# Antibody mutations against a DUF1508 protein

The target is a DUF1508 domain-containing protein from Marinilabiliaceae.

Target sequence: MKFVISKKSEGAYQFFLKNAENKPVLWSPRFATKNQCLDGIAHLRRHVQAEPTFDKWQTDSGRYVFHLKSNDGHLLAMSAPFGSKFECVRHISEVKENISSEIEGDVSY

Starting antibody Fv, numbered sequentially along each chain: VH: QVQLQESGPGLVKPSQTLSLTCSFSGFSDPDDINIIGWIRQPSGKGLEWLAHIDDEGDKYYNPSLKSRLTISKDTSKNQVSLKITSVTAADTAVYFCAHISYPDGALGYWGQGTLVTVSS VL: DIQMTQSTSSLSASVGDRVTITCRASQSVHNMLNWYQQKPGKAVKLLIYYANILESGVPSRFSGSGSGTDYTLTISSLQQEDFATYFCQQSFSTPLTFGQGTKLEIK

All structures and binding effects described here are computed, not measured.

## Light-chain N31->S

Light-chain N31, in CDR-L1, only grazes target K69. What happens when it becomes the smaller serine?

Result: Predicted affinity increases, and this mutant becomes the parent sequence. The serine forms a hydrogen bond to target K69, while light-chain Y50 loses its contact with target M78. The short hydroxyl side chain probably meets the lysine at a better distance than the amide does.

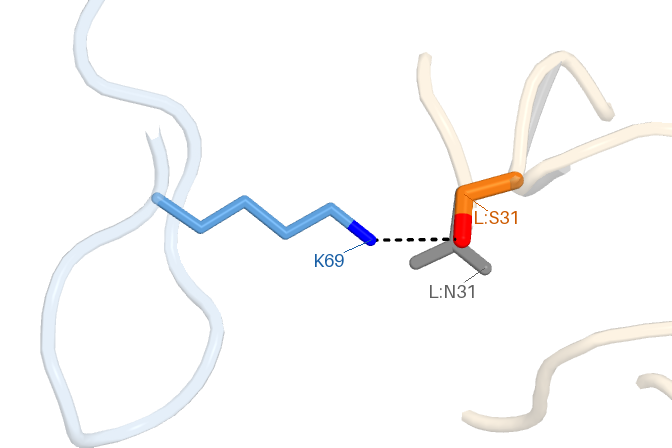
Light-chain N31->S is shown beside target K69, with the old side chain gray, the new one orange and the target residue blue. Here and below, any dashes link polar atoms that lie close in one sampled model; some don't hold up in repeat predictions, and the text doesn't count them.

## Light-chain E55->R

Light-chain E55, in CDR-L2, forms a salt bridge with R30 in a target loop. How does arginine fare in its place?

Result: Predicted affinity decreases sharply, so the parent sequence keeps E55. The mutant cannot be placed reliably on the target. Reversing the charge likely turns attraction to target R30 into repulsion.

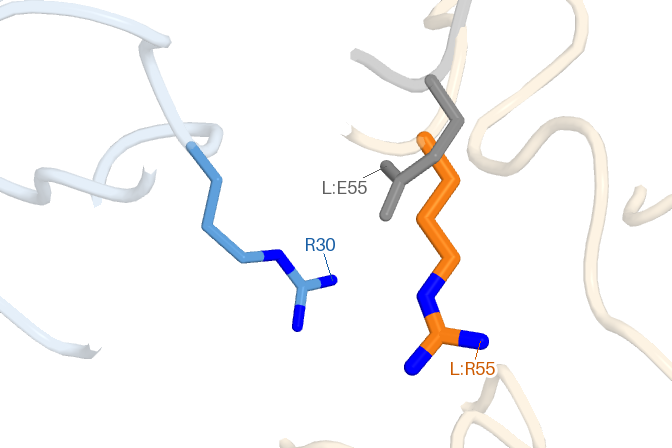
Light-chain E55->R is shown with target R30.

## Light-chain Y50->H

Light-chain Y50, in CDR-L2, hydrogen-bonds to target H67 and rests against target H67, K69 and L75. What does a histidine ring do here?

Result: The mutation decreases predicted affinity and is not kept. Its binding geometry is uncertain, but the smaller, more polar ring may be unable to cover the same surface while reaching target H67.

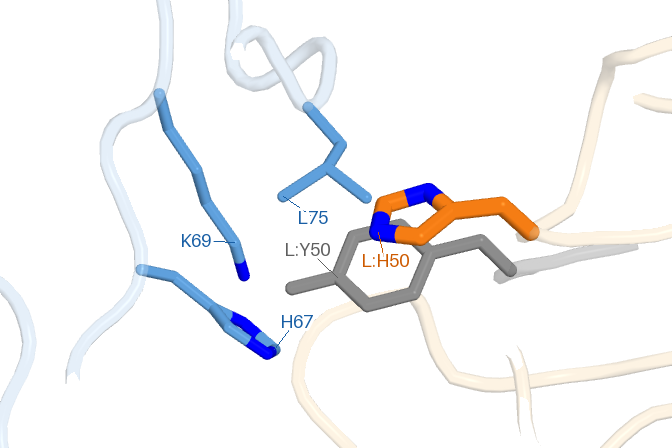
Light-chain Y50->H appears with target H67, K69 and L75.

## Heavy-chain D31->Q

Heavy-chain D31, in CDR-H1, lies against target F16 and forms a salt bridge with target K18. What follows from a longer, neutral glutamine?

Result: Predicted affinity is about the same, and the parent sequence stands. Glutamine keeps the contact with target F16 but gives up the salt bridge, which suggests that a negative charge is dispensable here.

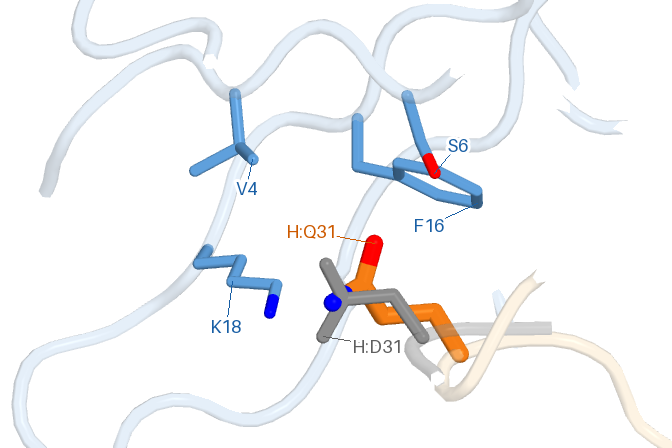
Heavy-chain D31->Q is drawn with target V4, S6, F16 and K18.

## Heavy-chain S101->A

In the parent sequence, heavy-chain S101 of CDR-H3 hydrogen-bonds to target R30. What is the effect of alanine?

Result: There is a large decrease in predicted affinity, and S101 stays. No dependable bound structure emerges. Alanine is serine without the hydroxyl, so that group probably matters, either for engaging target R30 or for shaping the antibody loop beside it.

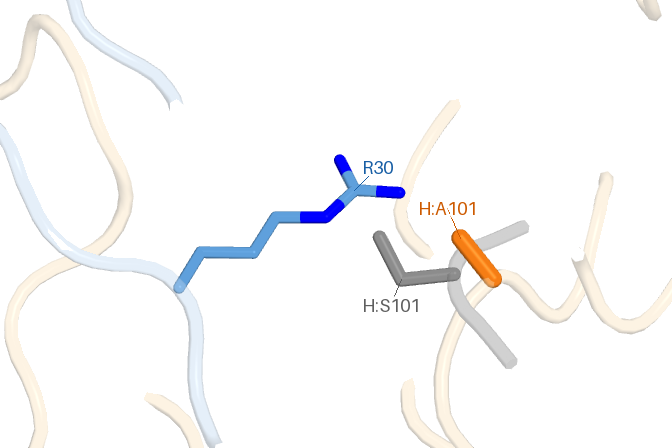
Heavy-chain S101->A is shown next to target R30.

## Heavy-chain Y102->K

Heavy-chain Y102, in CDR-H3, leans on target W27. How does the design respond to lysine?

Result: Predicted affinity decreases steeply, and the mutant is set aside. With its placement unresolved, the cause is open. One possibility is that lysine brings a positive charge too close to target R30.

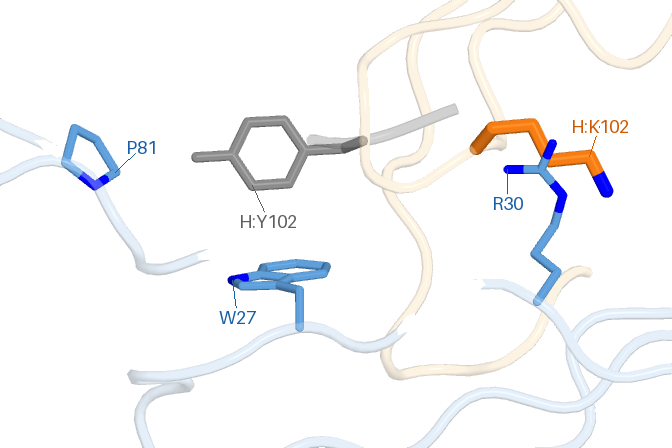
Heavy-chain Y102->K is overlaid on the pose of the parent sequence, with target W27, R30 and P81.

## Heavy-chain D104->S

Heavy-chain D104, also in CDR-H3, makes a salt bridge with target R30. What happens with serine instead?

Result: This mutation greatly decreases predicted affinity, so D104 remains. The modelled complex is too uncertain to show new contacts. A neutral hydroxyl probably cannot replace the carboxylate as a partner for the positively charged arginine.

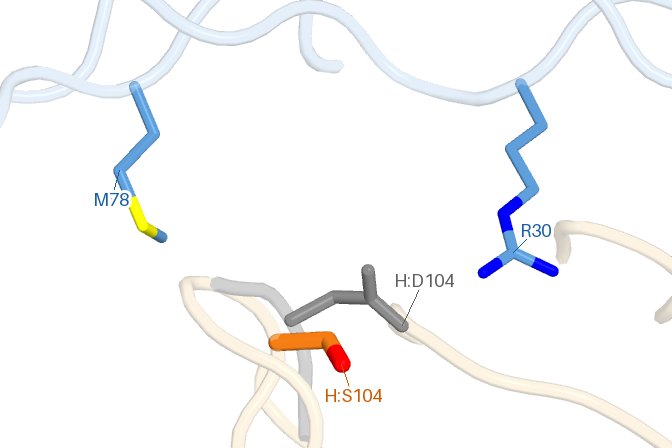
Heavy-chain D104->S appears with target R30 and M78.

## Heavy-chain S101->T

Heavy-chain S101 hydrogen-bonds to target R30. How does threonine, with its additional methyl group, compare?

Result: Predicted affinity holds roughly steady, and the parent sequence retains serine. Threonine makes only faint contact with target R30, so that particular hydrogen bond seems unnecessary. Taken with the alanine mutant, this points to a need for a small hydroxyl side chain, though the contacts do not explain why.

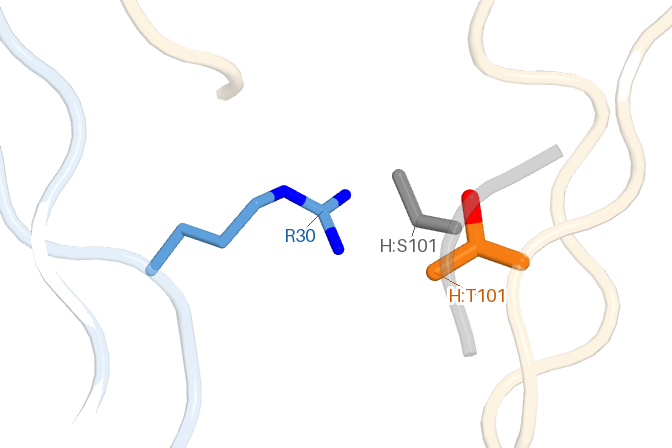
Heavy-chain S101->T is drawn beside target R30.

## Light-chain H30->R

Light-chain H30, in CDR-L1, lightly brushes D55 and W57 on a target strand. What does arginine do at this position?

Result: Predicted affinity increases, making this mutant the new parent sequence. The arginine forms a salt bridge with target D55 and lies against target W57, and elsewhere heavy-chain D29 gains contact with target Y109. Arginine likely suits this spot because it can reach the acid while laying its long side chain along the tryptophan ring.

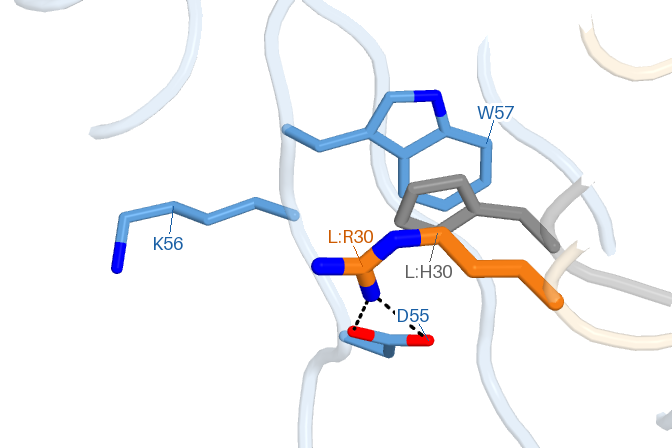
Light-chain H30->R is shown with target D55, K56 and W57.

## Light-chain T94->Y

Light-chain T94, in CDR-L3, hydrogen-bonds to target D60 through its backbone and its side chain. What comes of changing it to tyrosine?

Result: Predicted affinity decreases substantially, and T94 is retained. The mutant has no trustworthy bound arrangement. Tyrosine holds its hydroxyl much farther from the backbone, and its ring may prevent a close approach to the loop carrying target D60.

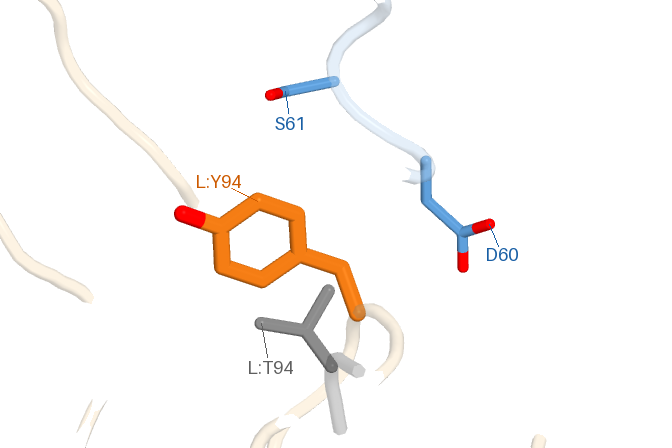
Light-chain T94->Y appears with target D60 and S61.

## Light-chain R30->F

Light-chain R30 now pairs with target D55 and rests on target W57. How does an aromatic phenylalanine compare?

Result: A large decrease in predicted affinity leaves arginine in place. The new contacts cannot be assigned, but phenylalanine has no way to form the salt bridge. A wholly nonpolar ring probably fits poorly beside target D55, even with a tryptophan nearby.

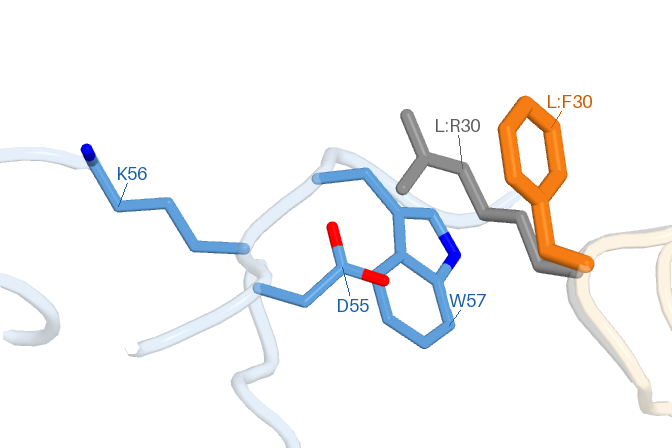
Light-chain R30->F is overlaid on the pose of the parent sequence, with target D55, K56 and W57.

## Heavy-chain Y102->S

In the current parent sequence, heavy-chain Y102 contacts target W27 and P81 and hydrogen-bonds to the backbone of target S79. What happens when it becomes serine?

Result: The mutation increases predicted affinity and is carried forward. Serine trades the tyrosine's contacts for a hydrogen bond to target Q14, and light-chain M32 gains contact with target H67. A small, neutral side chain may let the antibody settle more comfortably. The lysine mutant's predicted loss is therefore more plausibly due to charge or length than to the missing ring.

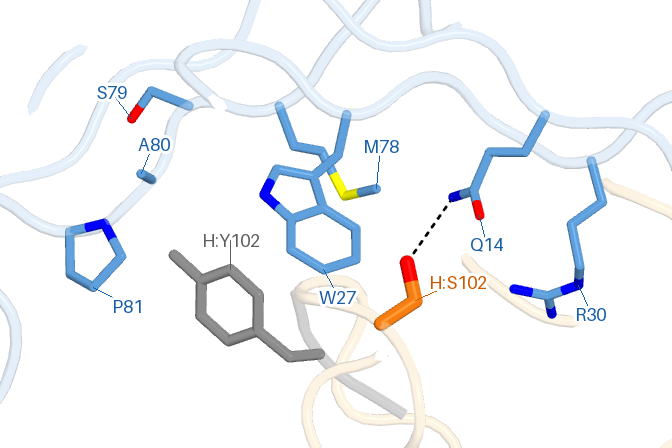
Heavy-chain Y102->S is drawn with target Q14, W27, R30, M78, S79, A80 and P81.

## Light-chain M32->H

Light-chain M32, in CDR-L1, sits against target W57 and H67. What is the effect of histidine here?

Result: Predicted affinity decreases sharply, and the parent sequence keeps methionine. How the mutant would sit on the target is unclear. Flexible, nonpolar methionine can probably mould itself to these rings in a way that rigid, polar histidine cannot.

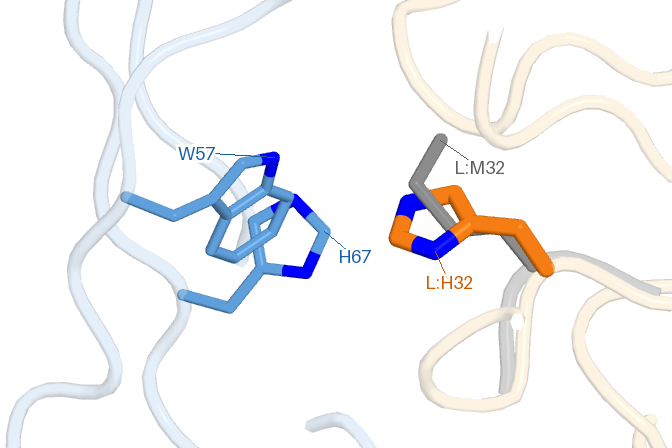
Light-chain M32->H is shown with target W57 and H67.

## Light-chain S56->N

Light-chain S56, in CDR-L2, hydrogen-bonds to the backbone of G11 in a target loop. How does asparagine fare?

Result: Predicted affinity is essentially unchanged, so serine stays. Asparagine keeps the bond to target G11 and also bonds to the backbone of target F31. The added interaction may only repay the cost of drawing the amide away from water.

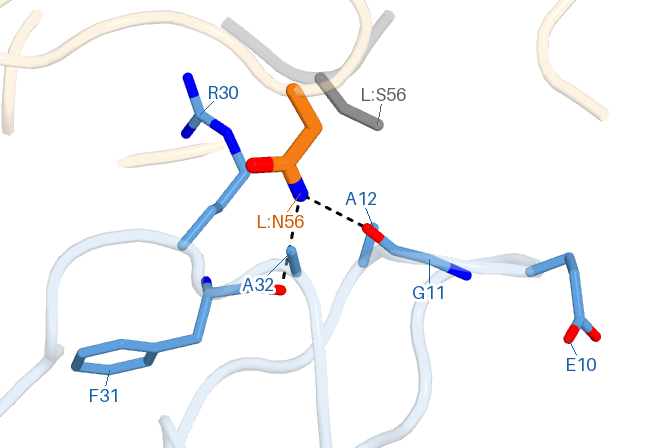
Light-chain S56->N appears with target E10, G11, A12, R30, F31 and A32.

## Heavy-chain D31->N

Heavy-chain D31 still touches target F16 and forms a salt bridge with target K18. What does asparagine, neutral and similar in size, do here?

Result: Predicted affinity increases, and the mutation joins the parent sequence. Asparagine contacts target F16 and P24, hydrogen-bonds to target K18 and uses its backbone to bond to target W27. Heavy-chain D29 meanwhile loses its packing against target K8. Since glutamine brings no predicted gain, the benefit probably comes from the fit of the shorter amide and not simply from removing the charge.

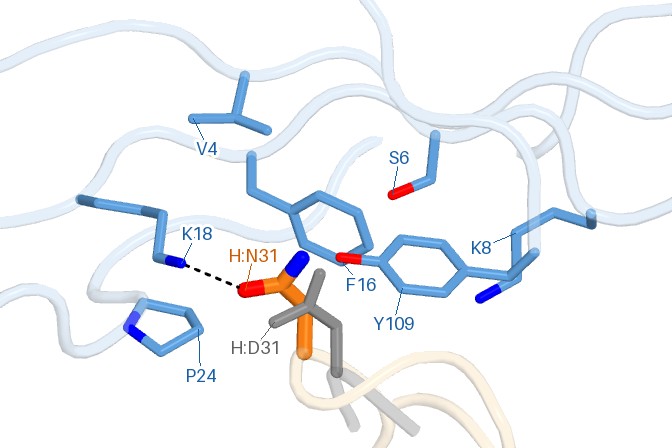
Heavy-chain D31->N is drawn with target V4, S6, K8, F16, K18, P24 and Y109.

## Heavy-chain Y60->R

Heavy-chain Y60, in CDR-H2, has no consistent contact with the target. What happens when it becomes arginine?

Result: Predicted affinity stays about level, and the mutation is not adopted. Arginine just skims target S61, while heavy-chain D29 regains its packing against target K8. The position seems too peripheral for this change to matter.

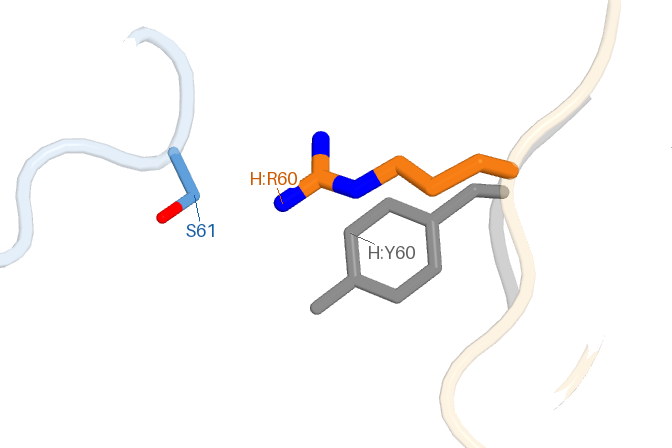
Heavy-chain Y60->R is shown near target S61.

## Light-chain H30->R + N31->S with heavy-chain D31->N + Y102->S

The best design in the series combines these four mutations. Its predicted affinity is far higher than that of the starting antibody, and its interface is modelled with confidence.

Final sequence: VH: QVQLQESGPGLVKPSQTLSLTCSFSGFSDPNDINIIGWIRQPSGKGLEWLAHIDDEGDKYYNPSLKSRLTISKDTSKNQVSLKITSVTAADTAVYFCAHISSPDGALGYWGQGTLVTVSS VL: DIQMTQSTSSLSASVGDRVTITCRASQSVRSMLNWYQQKPGKAVKLLIYYANILESGVPSRFSGSGSGTDYTLTISSLQQEDFATYFCQQSFSTPLTFGQGTKLEIK

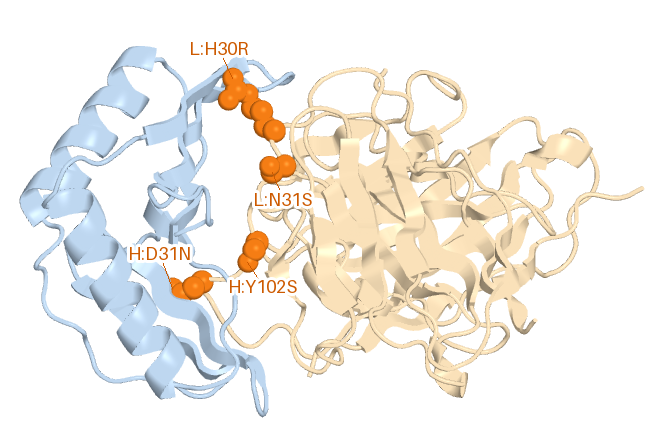
The whole final complex is shown with the target pale blue, the antibody pale orange and the side chains that differ from the start as orange spheres.

What does this target want from a binder?

Around target R30, the predictions favor acidic side chains at light-chain 55 and heavy-chain 104, with serine or threonine at heavy-chain 101. At heavy-chain 102, they prefer a small, neutral serine that reaches target Q14. Near target F16 and K18, they favor the short amide of asparagine at heavy-chain 31.

Along the target strands bearing D55, W57, H67 and K69, the predictions favor a mix of polar bonds and close packing from the light chain: a long, positive arginine at 30, a small serine at 31, a flexible methionine at 32 and a tyrosine at 50. A compact threonine at light-chain 94 suits target D60.

The predictions argue against positive charge at light-chain 55 or heavy-chain 102, and against removing the acid at heavy-chain 104 or the hydroxyl at heavy-chain 101. In the light chain, they also disfavor phenylalanine at 30, histidine at 32 or 50, and a bulky tyrosine at 94.